A lone tryptophan, set in a helix among charged side chains, marks this site on the ATP-cone domain of NrdR, a transcriptional repressor from Geobacter sulfurreducens. The binder is a nanobody, numbered sequentially along its chain rather than by an antibody scheme. All structures and outcomes here are a model's predictions, plausible but untested by experiment.

Target: PLVLKKDGRREPFDRLKLIAGIQKACEKRQVSRETIERLVDRLEARLPELGEKEVPSTTIGEWVMTELHDIDEVAYVRFASVYRSFKDVNE

Starting nanobody: QVQLQESGGGLVQPGGSLRLSCAASGSISSAKEVGWYRQAPGKQREPVAISIKYGSDRYAEPVKGRFTISRDNAQNKVYLQMNSLKPEDTAVYYCWLRFSIFRPDSWGQGTQVTVSS

Structure prediction before any mutation:
């Protein structure tokens, strides 16, 4: 399914971009690239399970945050910081 | 695994309300997602409402504005408040939890909701 960005654009799911964002949050943490890739694989597989044609990017961010919270609290905080930037201003 | 038991289903007239409750046999505080699915006769099971821990609640388009999901971690319960019910909402409603994307989901037995004059 397509990813609905906060500005209304629809884009294909970009696995490499998500991995890069999570890797940045995990800089200098003991979280392997393999762990990050497995997480993204499972999230990507979940997209069709919702049965929706579009998935908001904010929902994907929320999924990442729930998983990072269990993996590494510092990475979670760092990712939440980036996620807030993506979530940006309410109207 | 955590076992789920729904209650609160029944027969209701169009425009009416029901509150579904889902009791879990153990702690739900660590569940990353909680939700409700429904299955009408001859159709596939479909999501109705999903709440993401640390995140937002999502609703299927036909129920937005009418249904509200909530959870009570202290009581290990998940609720679905259903207002302005329509005949199209007739289905078996299933409680659902996800503790991890790496583990199987937990499902309830289902409760029948029938909306008919």
């Amino acid at each position: 399914p397509l990813v609905l960005k906060k500005d209304g654009r629809r884009e294909p799911f970009d696995r490499l971009k998500l991995i890069a964002g999570i890797q940045k949050a995990c800089e200098k943490r003991q979280v392997s690239r393999e762990t990050i890739e497995r997480l993204v694989d499972r999230l990507e597989a979940r997209l069709p399970e919702l049965g929706e044609k579009e998935v908001p990017s904010t929902t994907i961010g929320e999924w990442v945050m729930t998983e990072l919270h269990d993996i590494d609290e510092v990475a979670y905080v760092r990712f939440a910081s980036v996620y807030r930037s993506f979530k940006d201003v309410n109207e | 695994q955590v076992q789920l038991q729904e209650s609160g289903g029944g027969l209701v007239q169009p425009g009416g309300s029901l509150r579904l409750s889902c009791a879990a046999s153990g702690s739900i505080s660590s569940a990353k997602e909680v939700g409700w699915y429904r299955q009408a006769p001859g159709k596939q099971r479909e999501p109705v409402a999903i709440s993401i821990k640390y995140g937002s609640d999502r609703y299927a388009e036909p129920v937005k504005g009418r249904f509200t999901i909530s959870r009570d971690n202290a009581q290990n319960k998940v609720y679905l408040q259903m207002n302005s019910l329509k005949p199209e909402d007739t289905a078996v409603y299933y409680c659902w939890l996800r503790f991890s994307i790496f583990r199987p989901d937990s499902w309830g037995q289902g409760t029948q909701v029938t909306v008919s004059s």

Each trial alters the nanobody and is compared with the working design, the best so far.

## Trial 1

Is binding impaired by Arg58Thr? This CDR2 arginine forms a salt bridge with the target's Glu52 and rests against its Thr59.

Result: Yes, predicted binding is impaired, and no reliable pose emerges. Threonine probably lacks the reach and charge this position needs.

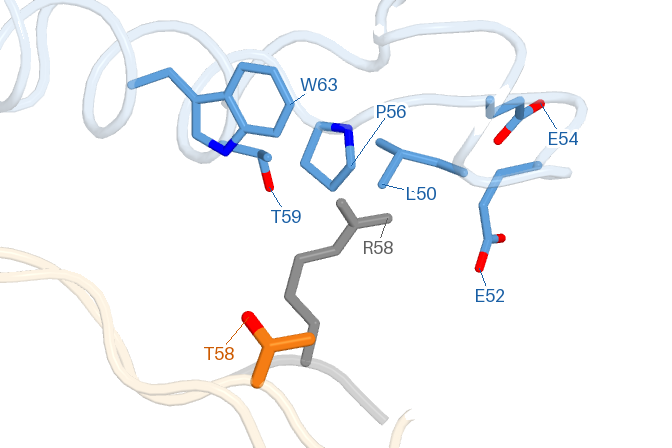
Arg58Thr near the target's Glu52 and Thr59, with the old side chain gray, the new one orange and target residues blue. These views use one predicted model apiece and draw its polar contacts as dashes; some don't hold up in repeat predictions, and the text doesn't count them.

## Trial 2

How does Ile52Trp rank against the working design? This CDR2 isoleucine lies against the target's Glu62 and Trp63.

Result: About level in predicted binding, so it is not kept. Tryptophan adds contact with the target's Thr59, but the binder's Ser56 loses its hydrogen bonds to Glu62. Gains and losses may cancel.

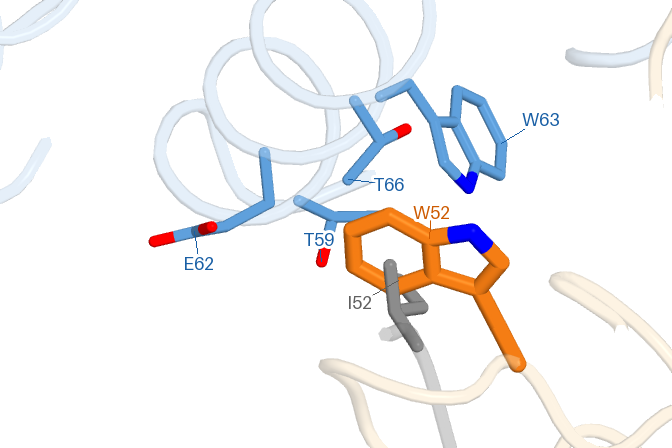
Ile52Trp with the target's Thr59, Glu62 and Trp63.

## Trial 3

What happens to binding with Ser56Trp? This CDR2 serine hydrogen-bonds to the target's Glu62 through both backbone and side chain.

Result: Predicted binding decreases, and the placement becomes uncertain. The large ring may not fit where serine does.

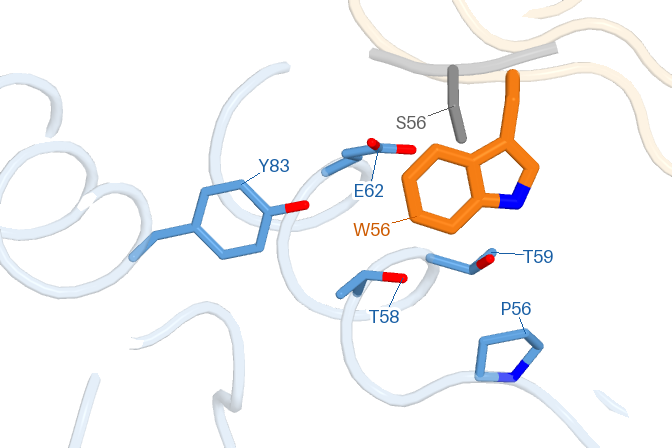
Ser56Trp near the target's Thr59 and Glu62.

## Trial 4

How do Ile52Phe, Tyr54Ser and Phe102Ile together affect recognition? In CDR2, Ile52 touches the target's Glu62 and Trp63, and Tyr54 its Thr66 and His69. In CDR3, Phe102 lies against its Arg38 and Arg42.

Result: Predicted recognition suffers, with no dependable pose. Losing two aromatic contacts could explain this, but no single replacement can be blamed.

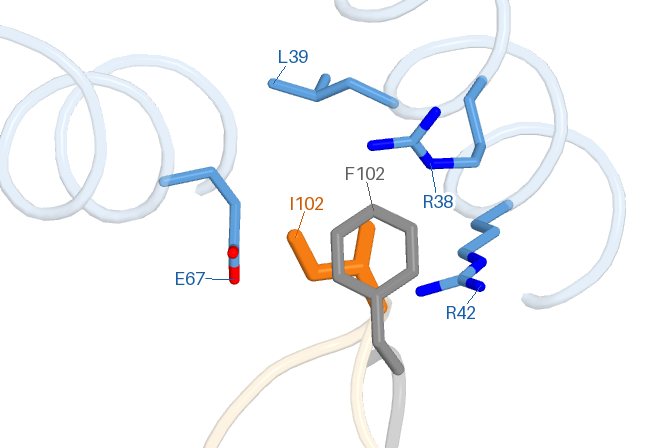
Phe102Ile near the target's Arg38 and Arg42.

## Trial 5

Do Arg58Lys and Arg98Tyr strengthen, weaken or preserve binding? Arg58 pairs with the target's Glu52. Arg98, in CDR3, pairs with the target's Glu49 but lies against its similarly charged Arg46.

Result: They strengthen it, by this estimate, and both enter the working design. In a shifted pose, Lys58 hydrogen-bonds to the target's Thr59, while Tyr98 meets its Arg42 and hydrogen-bonds to its Glu67. Relief of charge repulsion may help, though the credit cannot be divided.

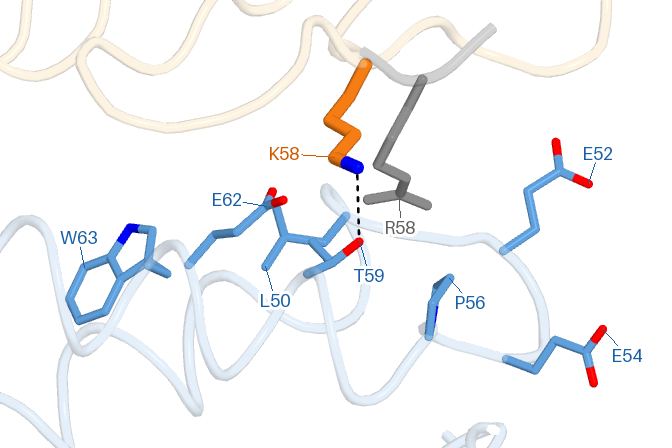
Arg58Lys near the target's Glu52, Thr59 and Glu62.

## Trial 6

Does Tyr98Phe cost any binding? The tyrosine touches the target's Arg42 and hydrogen-bonds to its Glu67.

Result: Yes, much predicted binding is lost, along with any trustworthy pose. Only the hydroxyl is removed, so its hydrogen bond probably anchors this arrangement.

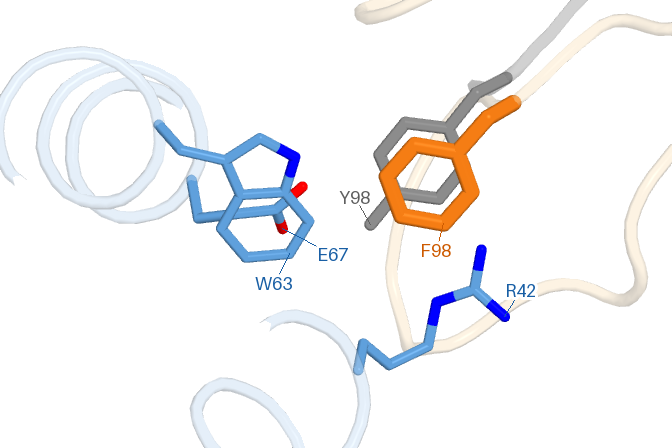
Tyr98Phe near the target's Arg42 and Glu67.

## Trial 7

Is binding impaired by Phe102Glu? The ring currently rests on the target's Arg38.

Result: No, predicted binding is enhanced, and the replacement is kept. Glu102 forms a salt bridge with that arginine, and the binder's Tyr98 gains a hydrogen bond to the target's Arg42. Charge pairing seems to suit this pose.

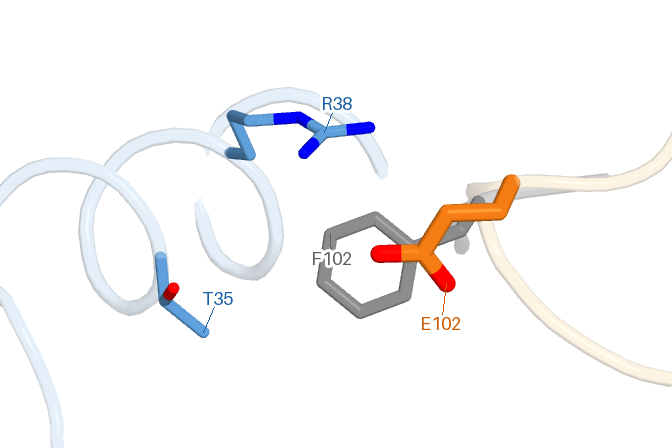
Phe102Glu beside the target's Thr35 and Arg38.

## Trial 8

Where does a variant with Lys32Met and Ser56Ala rank? Lys32, in CDR1, forms salt bridges with the target's Glu67 and Asp70, and Ser56 hydrogen-bonds to its Glu62.

Result: Roughly level in predicted binding, and neither is kept. The pose shifts: Met32 lies against the target's Trp63, Thr66 and Glu67, and Ala56 makes a backbone hydrogen bond with its Glu49. These contacts may offset the lost ones.

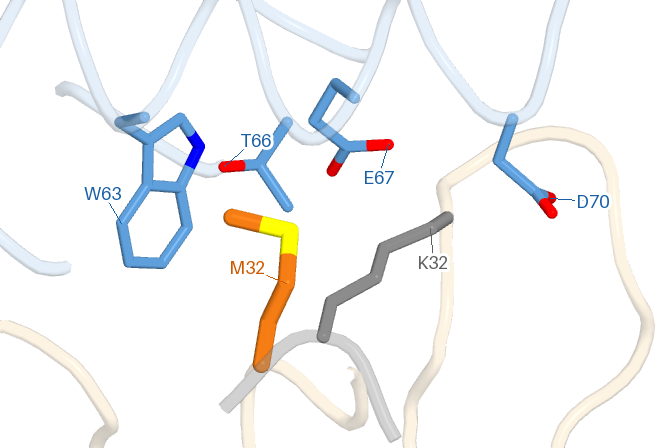
Lys32Met with the target's Trp63, Glu67 and Asp70.

## Trial 9

Suppose Glu33Tyr is introduced: what happens to binding? This CDR1 glutamate forms a salt bridge with the target's Arg46 and a hydrogen bond with its Trp63.

Result: Predicted binding decreases sharply, and no pose is convincing. The current arrangement probably relies on that salt bridge or lacks room for a ring.

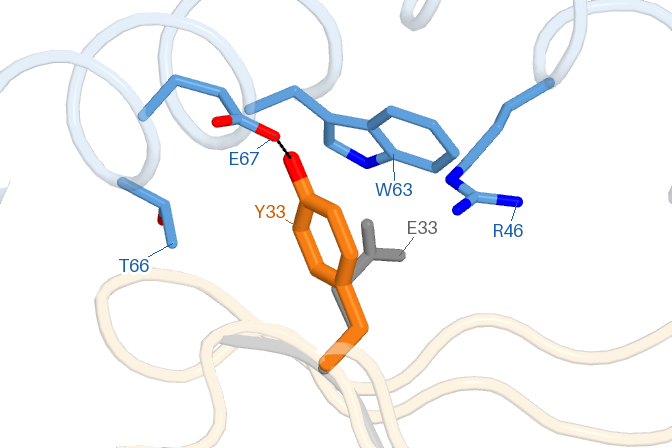
Glu33Tyr near the target's Arg46 and Trp63.

## Trial 10

What do Tyr54Arg and Tyr98Phe do to recognition? Tyr54 lies against the target's Thr66 and His69, and Tyr98 hydrogen-bonds to its Arg42 and Glu67.

Result: Predicted recognition suffers badly, without a settled pose. Tyr98Phe was already damaging alone, so this says little about Arg54.

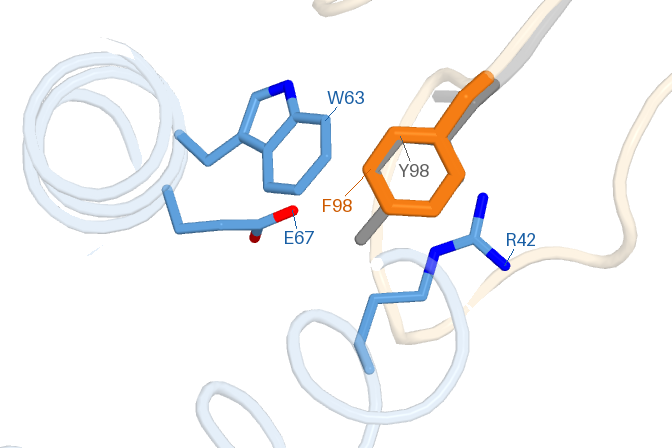
Tyr98Phe near the target's Arg42, Trp63 and Glu67.

## Trial 11

Do Lys58Asn, Tyr98Arg and Asp105Asn strengthen, weaken or preserve binding? Lys58 bonds with the target's Thr59 and Glu62, and Tyr98 with its Arg42 and Glu67. Asp105, in CDR3, forms a salt bridge with that same Arg42.

Result: They weaken it greatly, by this estimate, leaving no credible pose. Two salt bridges are removed at once, a likely cause that this trial cannot isolate.

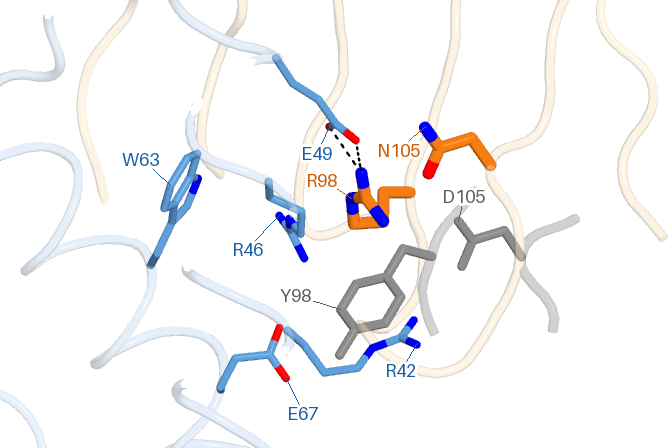
Tyr98Arg and Asp105Asn near the target's Arg42, Arg46 and Glu67.

## Trial 12

Does Asp105Asn alone cost any binding? The aspartate pairs with the target's Arg42.

Result: Yes, the predicted loss is large. Asn105 only grazes the arginine, and the binder's Ile101 loses contact with the target's Leu39. The charge pair apparently steadies CDR3 in this pose.

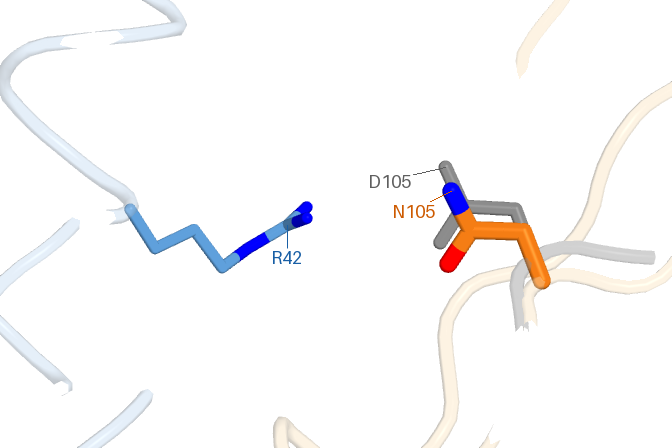
Asp105Asn beside the target's Arg42.

## Trial 13

Is binding impaired by Lys58Asn alone? The lysine hydrogen-bonds to the target's Thr59 and forms a salt bridge with its Glu62.

Result: Yes, predicted binding is severely impaired, and the pose is unresolved. As with threonine, a short neutral side chain seems a poor substitute for a long positive one.

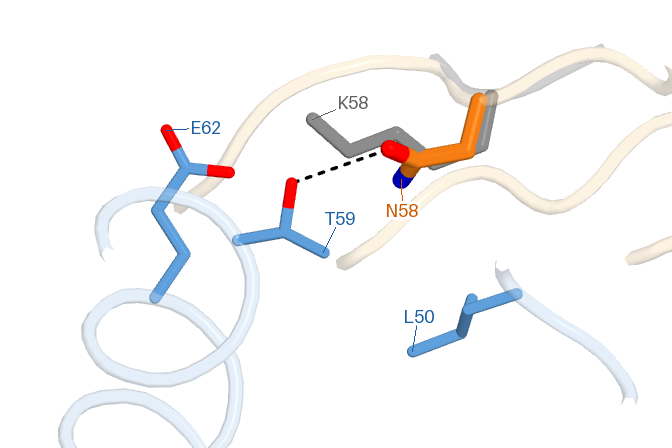
Lys58Asn near the target's Thr59 and Glu62.

## Trial 14

How does the combination of Ser56Tyr, Ile101Val and Glu102Asp rank? Ser56 hydrogen-bonds to the target's Glu62. In CDR3, Ile101 touches its Arg38, Leu39 and Arg42, and Glu102 pairs with its Arg38.

Result: Far below the working design in predicted binding. The pose shifts, and Asp102 keeps the salt bridge, but Val101 loses the target's Leu39 and Arg42, while Tyr56 trades its Glu62 for Pro56. Bulk at 56 and reduced packing at 101 may both contribute.

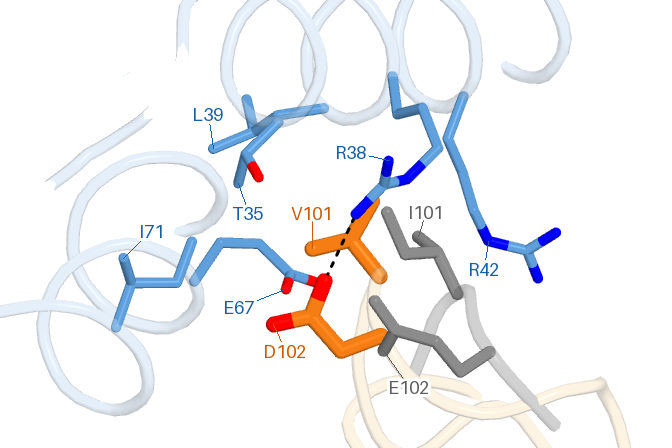
Ile101Val and Glu102Asp with the target's Arg38, Leu39 and Arg42.

## Trial 15

What happens to binding with Tyr54Asn? The ring lies against the target's Thr66 and His69, and the backbone hydrogen-bonds to that threonine.

Result: Predicted binding drops steeply, with no reliable placement. Asparagine probably cannot cover the surface that the ring does.

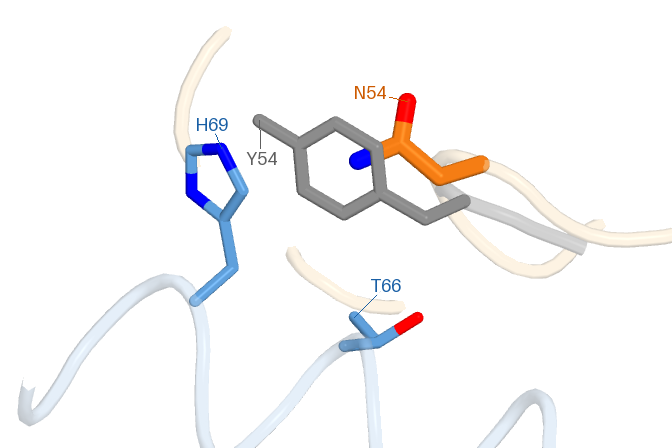
Tyr54Asn, laid onto the earlier design's pose, near the target's Thr66 and His69.

## Trial 16

How do Glu33Tyr, Tyr98Arg and Glu102Phe together affect recognition? Glu33 bonds with the target's Arg46 and Trp63, Tyr98 with its Arg42 and Glu67, and Glu102 with its Arg38.

Result: Predicted recognition improves, and all three are kept, restoring the original residues at 98 and 102. The pose shifts. Tyr33 lies against the target's Trp63, Thr66 and Glu67, hydrogen-bonding to the last. Arg98 pairs with the target's Glu49, and Phe102 covers its Arg38, Leu39 and Arg42.

Glu33Tyr alone was harmful, so the replacements appear interdependent. Perhaps Tyr33 can reach the target's Glu67 only once Tyr98 vacates it.

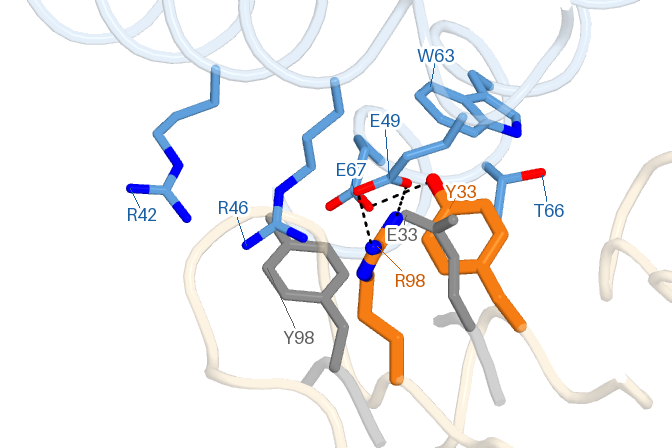
Tyr98Arg and Glu33Tyr with the target's Glu49, Trp63 and Glu67.

## Trial 17

Does Asp105Asn now strengthen, weaken or preserve binding? In this pose the aspartate pairs with the target's Arg46 but also sits near its negative Glu49.

Result: It strengthens binding, by this estimate, and is kept. Asn105 hydrogen-bonds to that glutamate, and the binder's Tyr33 and Trp96 gain contacts with the target's Trp63. Unlike in trial 12, the replacement removes a repulsion, which probably outweighs the lost salt bridge.

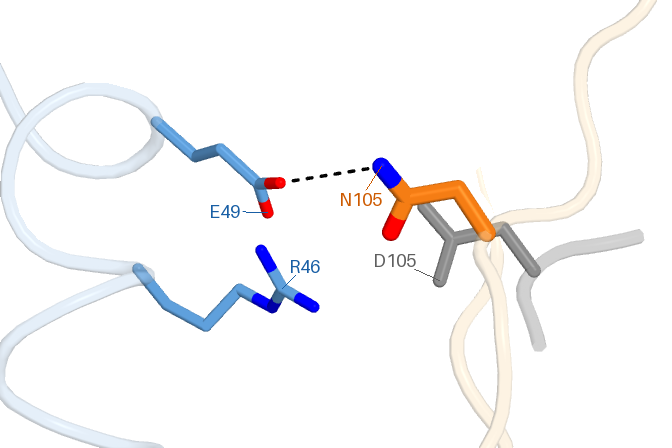
Asp105Asn with the target's Arg46 and Glu49.

## Trial 18

Does Tyr33Trp cost any binding? The tyrosine touches the target's Trp63, Thr66 and Glu67, hydrogen-bonding to Glu67 and the Trp63 backbone.

Result: Yes, predicted binding falls heavily. Trp33 keeps only its packing against the target's Trp63, which the binder's Trp96 and Arg98 no longer touch. The larger ring, lacking a hydroxyl, probably disrupts this cluster.

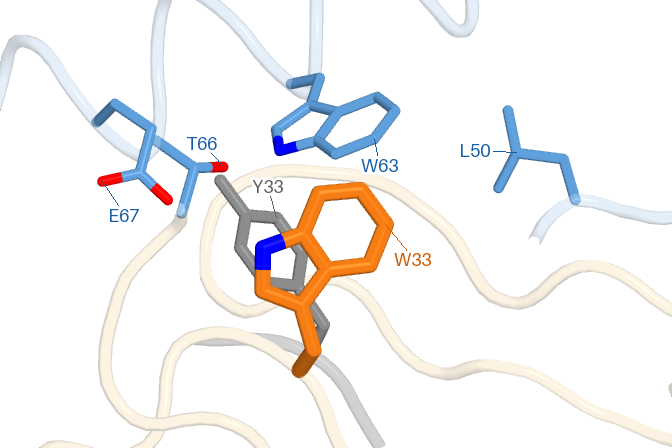
Tyr33Trp with the target's Trp63, Thr66 and Glu67.

## Trial 19

Is binding impaired by Ser100Arg? This CDR3 serine only brushes the target's Glu67.

Result: Yes, predicted binding is greatly impaired, and no dependable pose remains. The serine's slight contact does not explain this, though arginine might crowd the loop.

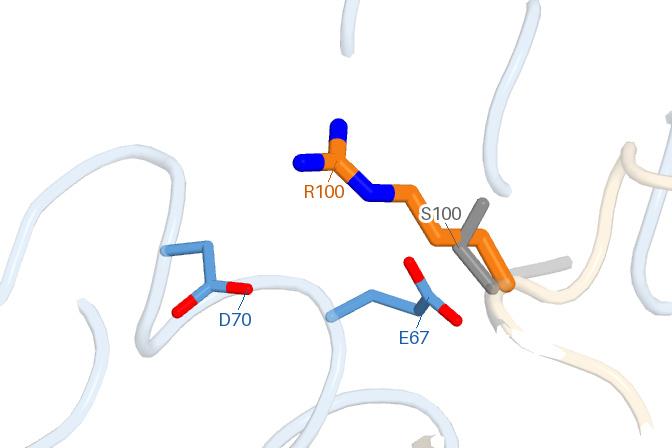
Ser100Arg near the target's Glu67 and Asp70.

## The best design

The working design from trial 17 is the best overall. It differs from the start by Glu33Tyr, Arg58Lys and Asp105Asn, and is predicted to bind far better, with a confidently modelled interface.

Final nanobody: QVQLQESGGGLVQPGGSLRLSCAASGSISSAKYVGWYRQAPGKQREPVAISIKYGSDKYAEPVKGRFTISRDNAQNKVYLQMNSLKPEDTAVYYCWLRFSIFRPNSWGQGTQVTVSS

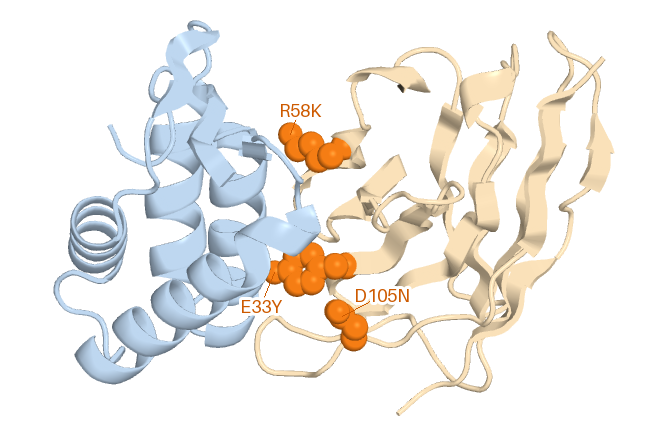
The final complex, with the target pale blue, the binder pale orange and side chains that differ from the start as orange spheres.

## What this target wants

The predictions favor a binder that surrounds the target's Trp63, here with Tyr33, Ile52, Trp96, Arg98 and Ile101. Tyrosine suits position 33 when accompanied by Arg98 and Phe102, probably because it both packs and hydrogen-bonds.

Around this center, they favor a long positive side chain at 58 near the target's Thr59 and Glu62, a small residue at 56, and tyrosine at 54 against its Thr66 and His69. The binder's Ile101 and Phe102 cover the helix bearing the target's Arg38, Leu39, Arg42 and Leu43. The binder's Lys32 pairs with the target's Glu67 and Asp70, though one variant fares about as well without it.

The predictions disfavor short neutral residues at 54 or 58, large rings at 56, tryptophan at 33, phenylalanine in place of Tyr98, and arginine at 100. Because the site mixes positive and negative charges, they also favor matching each residue to the current pose: aspartate at 105 when it faces the target's Arg42, but asparagine when it lies beside the target's Glu49.